Fitting a minibinder to ComG operon protein 5

The surface this binder covered on ComG operon protein 5, from Planococcus, was long and narrow. It ran along a helical stretch that began greasy, turned polar and charged, and ended beside a small patch of strands and loops. The binder, a 93-residue miniprotein, laid its two helices along that track.

Target sequence: MLSLSMFFIVFGTLLPTFQYTQQAMHLKKEKMVAFETMHEGAKQIASGTVSGQRTVDGTLYRWEFSGDLCVSYENYRGEHETVCLN

Starting binder sequence: KIFIILFIIFIILFKIIQKDMEDFDRIQEKLMEEAKNPNPNGEGGRIERIYRIARKISEEMRRQLRKLEKIQENIIIKQIIFFIINFIRPIID

A model of the two together, with the target as the first chain:
Amino acid sequence: MLSLSMFFIVFGTLLPTFQYTQQAMHLKKEKMVAFETMHEGAKQIASGTVSGQRTVDGTLYRWEFSGDLCVSYENYRGEHETVCLN
Amino acid sequence: KIFIILFIIFIILFKIIQKDMEDFDRIQEKLMEEAKNPNPNGEGGRIERIYRIARKISEEMRRQLRKLEKIQENIIIKQIIFFIINFIRPIID
Repeated sequence: MLSLSMFFIVFGTLLPTFQYTQQAMHLKKEKMVAFETMHEGAKQIASGTVSGQRTVDGTLYRWEFSGDLCVSYENYRGEHETVCLN
Repeated sequence: KIFIILFIIFIILFKIIQKDMEDFDRIQEKLMEEAKNPNPNGEGGRIERIYRIARKISEEMRRQLRKLEKIQENIIIKQIIFFIINFIRPIID
């Protein structure tokens, strides 16, 4: 009885926490790359380029300058994400 | 007894990681809000400001992700060893 309770506590707290942390870090890494793409796009604006694309780890990041500099991508869950700086 | 002490230690370590992740989110939000505030220094420098802020955000995010990856690797290794010992011990007995 006590051993079974310890087993449920371990599986109920440690495994979900690990999964949550891995998922959160992956989303943050994708957002970090989105800001890196924005940085690269800002370099190219001086040359007259107003949009571009960059593929990192199989994810396509599109940047566009049309008043705001925005980067859009589809995260690993299939959700559309957009980050903009003005 | 021993399991309870080890479990408390693991909970403390996970709380530290969660706090660092919350701090990471706060830093990102503050930098994005800073970028939205109009700065009267110069209209011709707007692209340079966007360039510097995007670089600053990406570098800070990269630095924090490296810290989190190192802490998580240490915790994962200790959890795997702990799980193997607890799973195999009842079988041996």

All structures here were models, and computation, not experiment, decided whether a mutation strengthened binding, weakened it or left it alone. Each candidate was made from the best design so far, the incumbent, and compared with it. Mutations always refer to the binder.

The first candidate was Y51L, in the binder's second helix. The tyrosine lay against target H39, A42 and K43 and hydrogen bonded to H39. The mutation was predicted to be tolerated, and the starting design remained the incumbent. Leucine reached the same residues, with a backbone hydrogen bond to H39, which suggested that the aromatic ring was dispensable here.

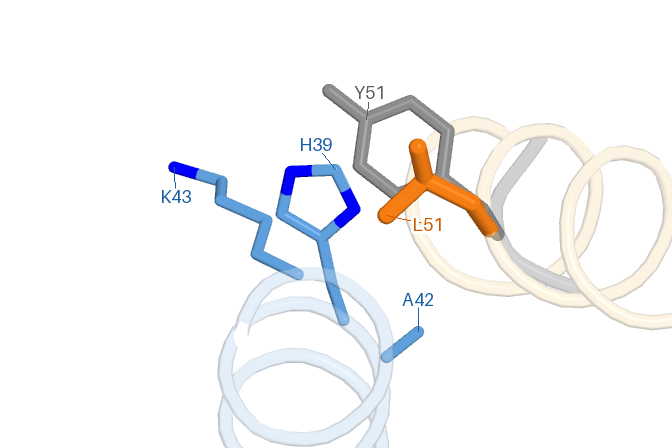
Y51L beside target H39, A42 and K43, with the old side chain in gray, the new one in orange and target residues in blue. Dashes in these pictures mark polar contacts in a single prediction; the description keeps to bonds found in a majority of the models.

N86M changed an asparagine near the far end of the second helix that had no lasting contact with the target. Predicted affinity was about the same, so the mutation was left behind. Methionine reached target M6, a reasonable pairing of nonpolar side chains, but one that apparently added little.

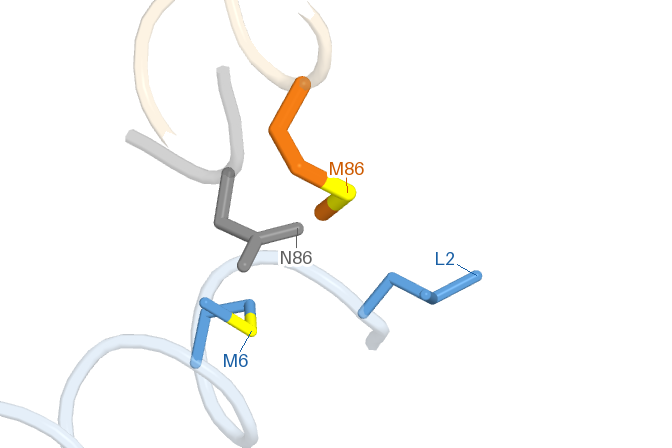
N86M with target L2 and M6.

M61L altered a methionine that rested against target K31, M32 and F35. This was predicted to be tolerated, and the incumbent stayed. The shorter leucine kept only target M32, while binder L65 picked up target M25, so a gain nearby may have offset the loss of reach.

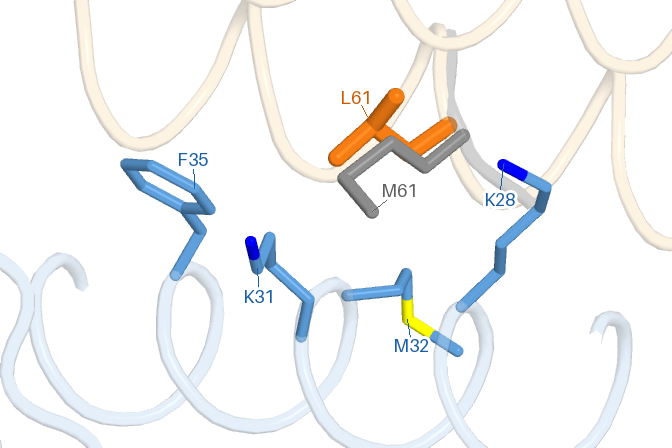
M61L among target K28, K31, M32 and F35.

Next came A54Y, at an alanine tucked against target M38 and H39. Predicted affinity was lower, and the candidate was dropped. The model could not place the mutant binder reliably, leaving no new contacts to interpret. Most likely the helices approached too closely here to admit a large side chain.

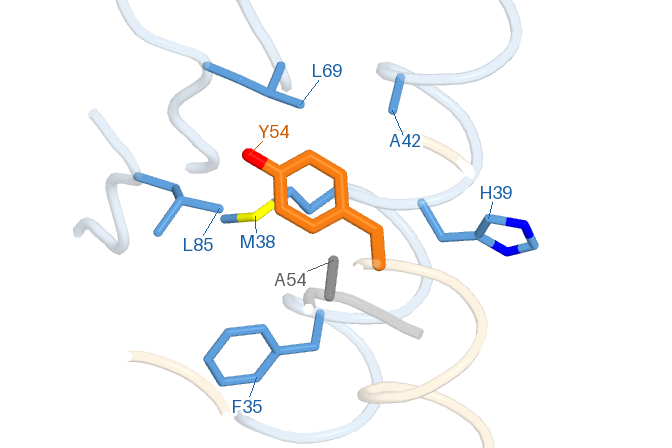
A54Y surrounded by target F35, M38, H39, A42, L69 and L85.

A35E/Q72M changed both helices at once. Binder A35 had touched target L85, and binder Q72 had lain against target T21 and Q22. Together the mutations were predicted to be tolerated, and neither was kept. The glutamate found no consistent partner, while the methionine held target T21 and traded Q22 for F18. Each might have been neutral, or their effects might have cancelled.

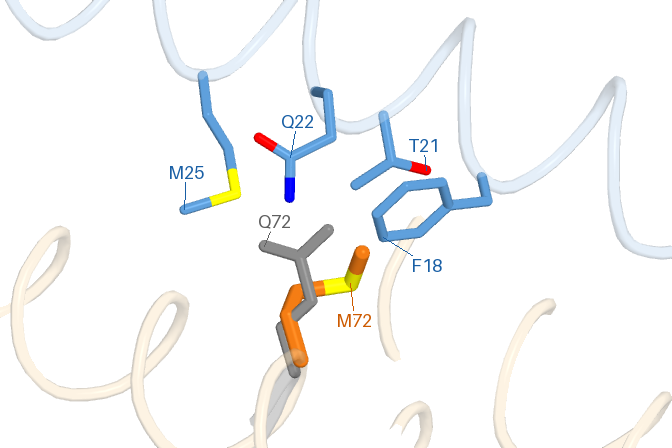
Q72M near target F18, T21, Q22 and M25.

Q72L revisited the same glutamine, beside target T21 and Q22, on its own. Predicted affinity was essentially unchanged, as was the incumbent. Leucine contacted only target F18. The position seemed able to use either polar or nonpolar neighbors without much preference.

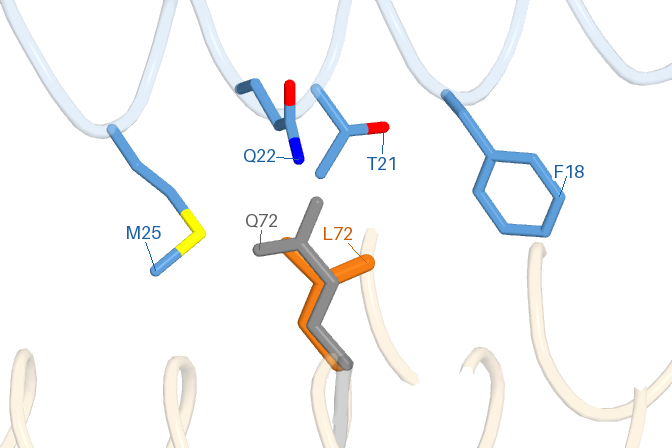
Q72L alongside target F18, T21, Q22 and M25.

In the first helix, F10L replaced a phenylalanine that only grazed target L14. The swap was predicted to be tolerated and was not carried forward. Leucine brushed the same residue just as lightly, so there was probably little packing to lose.

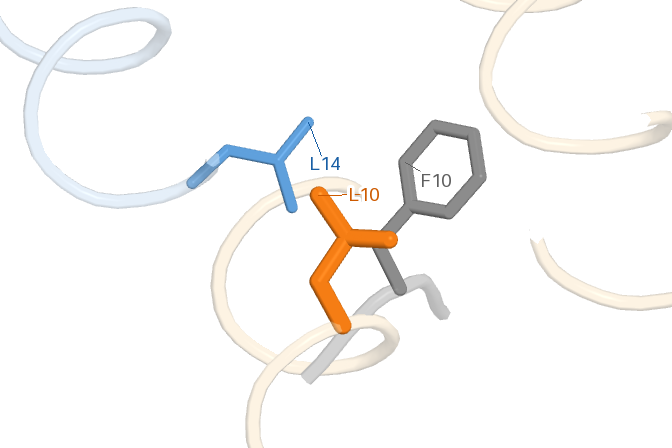
F10L next to target L14.

L65F/P90L combined two changes in the second helix. Binder L65 had sat against target K28, K29 and M32, while P90 had no regular target partner. The pair was predicted to be advantageous and became the incumbent. Phenylalanine kept the leucine's neighbors and added target M25, and the new L90 skimmed target S3. Elsewhere, binder R46 gained a salt bridge to target D68, binder F10 reached target T17, and binder S58 reached target H39. Binder I47, I50 and A54 lost touch with target F65, L85 and H39, respectively.

A broad ring plausibly suited a patch made of methionines and the hydrocarbon stems of lysines. Removing proline, which cannot donate a backbone hydrogen bond, could also have steadied the end of the helix. Neither mutation was tried alone, so the credit could not be divided.

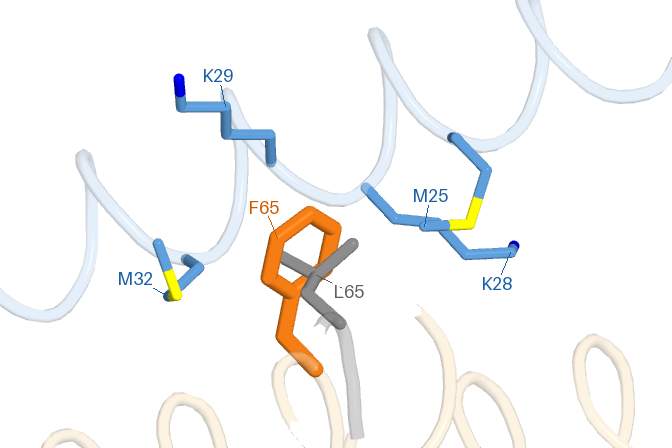
L65F amid target M25, K28, K29 and M32.

R89I changed an arginine close to the binder's C terminus that made no sustained contact with the target. Predicted affinity was higher, and R89I joined L65F/P90L in the incumbent. Isoleucine had no lasting target contact either, so the contacts did not explain the gain. An indirect effect on the end of the helix was one possibility.

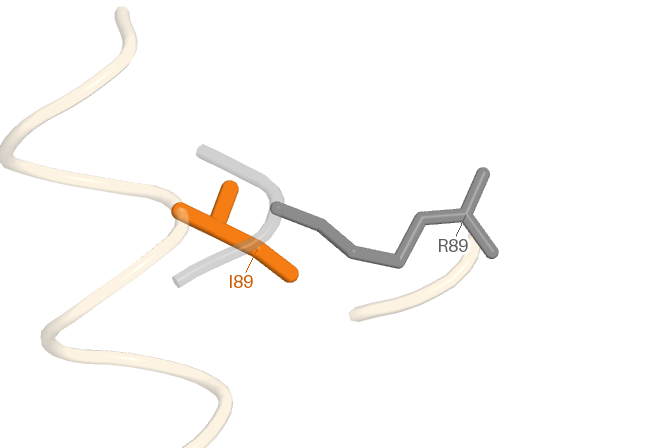
R89I, with no target residue near enough to be drawn.

In M32E/R49L, the binder's methionine had rested on target F35, and its arginine had hydrogen bonded to the backbone of target N86. The combination was predicted to be damaging and was set aside. Glutamate stayed against F35 and formed a salt bridge with target K31, but leucine lost hold of the target. Some packing was gained along the second helix, while binder F7, F14 and Q28 lost their contacts with target T13, Y20 and F35. The missing hydrogen bond, a charge beside an aromatic ring, or both could have outweighed the new salt bridge.

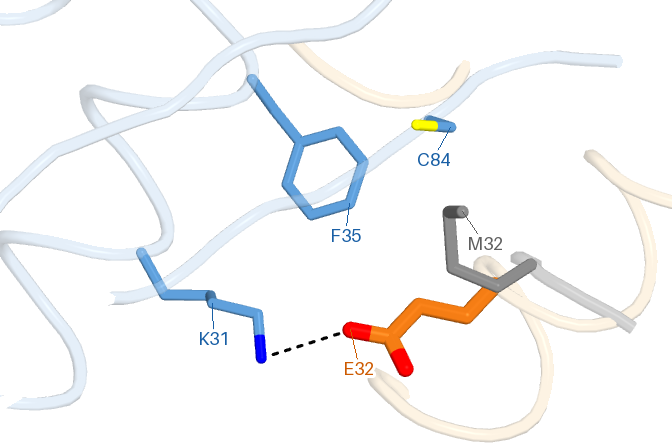
M32E with target K31, F35 and C84.

I17F changed an isoleucine in the first helix that made only glancing contact with target T21. It was predicted to be advantageous and was added to the incumbent. The ring settled against target T21 and M25, as binder M21 gave up T21. Binder F24, L68 and E69 also gained contacts with target K31, K28 and M25, respectively. The larger side chain probably filled space that isoleucine had left open, helping both helices close around this part of the target.

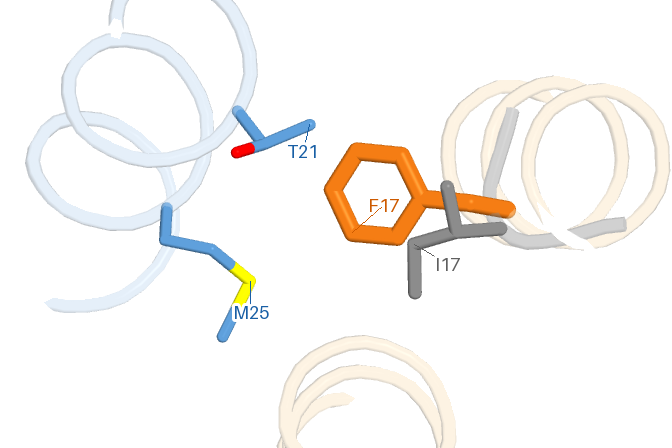
I17F beside target T21 and M25.

F24Y/F65H altered two of the binder's phenylalanines. F24 had lain against target K28 and K31, and F65 had covered target M25, K28, K29 and M32. Predicted affinity was far lower, and the incumbent stood. Tyrosine held no consistent target contact, and histidine kept only M25 and K29. Binder Q28 also lost target F35, and binder S58 shifted from target H39 to F35 and E36. Both mutations made a ring more polar, which probably weakened packing against the lysine stems and methionines, though either could have done most of the harm.

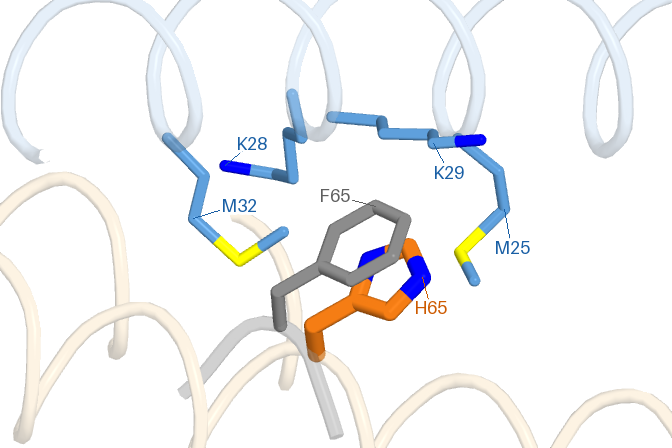
F65H among target M25, K28, K29 and M32.

N86M was then tried on the current incumbent, in which the asparagine lightly brushed target F7. This time it was predicted to be damaging, and it was not kept. Methionine contacted target M6 and V10, which did not account for the decline. Since the same mutation had been tolerated in the starting design, its effect seemed to depend on context, perhaps on the nearby R89I and P90L.

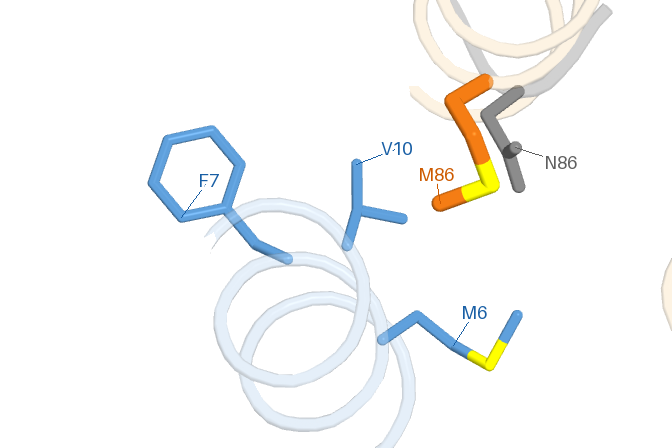
N86M near target M6, F7 and V10.

S58A/K70R changed a serine that touched target H39 and a lysine with no regular target partner. The pair was predicted to be tolerated, leaving the incumbent in place. Alanine still met H39, and arginine likewise stayed out of the interface. Binder F83 gained target L14, while binder I50 lost target N86. The serine hydroxyl appeared to be unnecessary, at least in this combination.

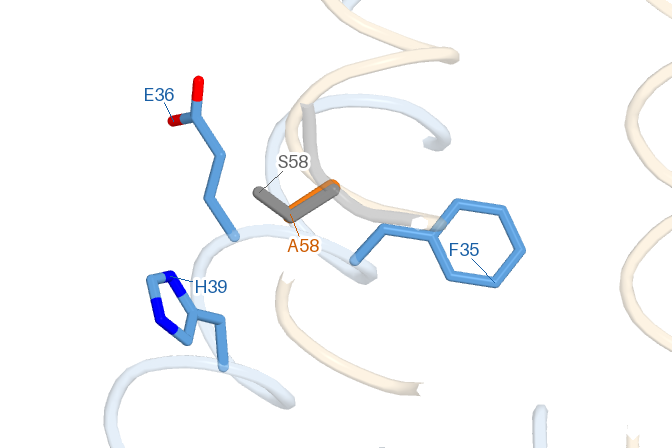
S58A with target F35, E36 and H39.

M32I changed only the binder methionine, which in this incumbent touched both target F35 and L85. The mutation was predicted to be severely damaging and was discarded. Isoleucine kept F35 but no longer reached L85, and binder L68 lost target K28. Being hydrophobic was evidently not enough. A long, flexible, uncharged side chain seemed to fit best, which would also agree with the earlier result for the candidate carrying glutamate here.

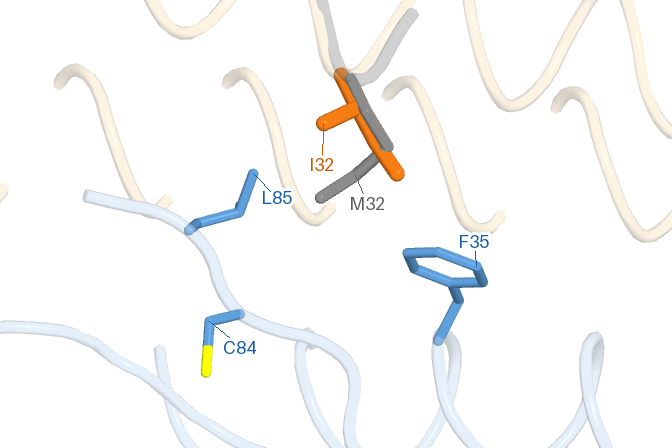
M32I beside target F35, C84 and L85.

A54K/F82H changed the alanine against target M38 and a phenylalanine that lay on target V10 and L14. Predicted affinity was much lower, and the incumbent was retained. No trustworthy arrangement of the complex emerged. Lysine may have crowded the same tight spot as tyrosine had, and histidine may have been too polar for the greasy end of the target, but their shares could not be separated.

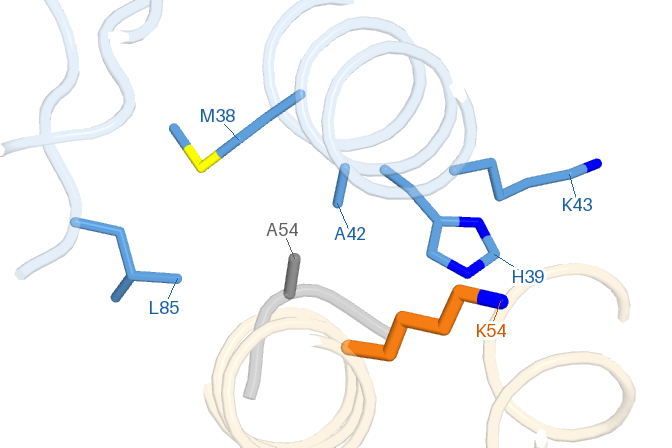
A54K surrounded by target M38, H39, A42, K43 and L85.

The best design overall carried I17F/L65F/R89I/P90L. Its predicted affinity was far higher than that of the starting design, and its interface was modelled with confidence.

Final binder sequence: KIFIILFIIFIILFKIFQKDMEDFDRIQEKLMEEAKNPNPNGEGGRIERIYRIARKISEEMRRQFRKLEKIQENIIIKQIIFFIINFIILIID

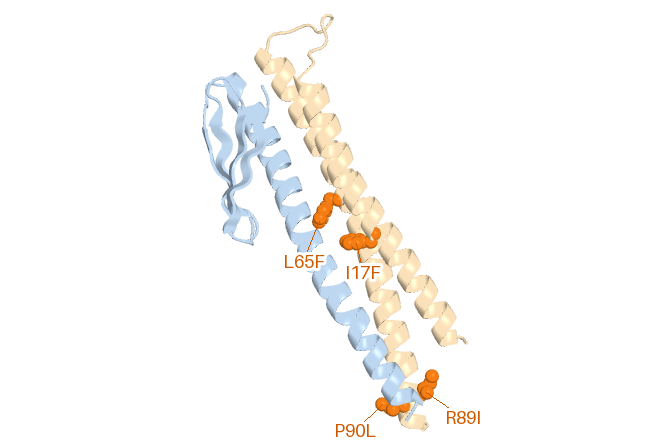
The whole final complex, with the target in pale blue, the binder in pale orange and side chains that differ from the start as orange spheres.

For this target, the predictions favored large nonpolar side chains over the middle of the helical track, from target T21 to M32, covered by binder F17, F24 and F65. The evidence was clearest for F17, since positions 24 and 65 were only changed alongside another. Farther along, they favored methionine at binder position 32, spanning target F35 and L85, and a small residue at position 54 against target M38. Binder F82 and F83 covered the greasy end, while R89I, and P90L as part of a pair, came with predicted gains despite little or no contact.

Polar links remained in the best model and seemed worth preserving, though none was tested alone. Binder D25, R62 and R46 formed salt bridges with target K28, E36 and D68, and binder R49 bonded to the backbone of target N86. Binder positions 10, 51, 58, 61 and 72 accepted the substitutions tried. The predictions argued against bulk at binder position 54, isoleucine at 32, and methionine at 86 in the improved design. Less certainly, because the mutations came in pairs, they also disfavored a charge at 32, losing R49, and more polar rings at 24, 65 and 82.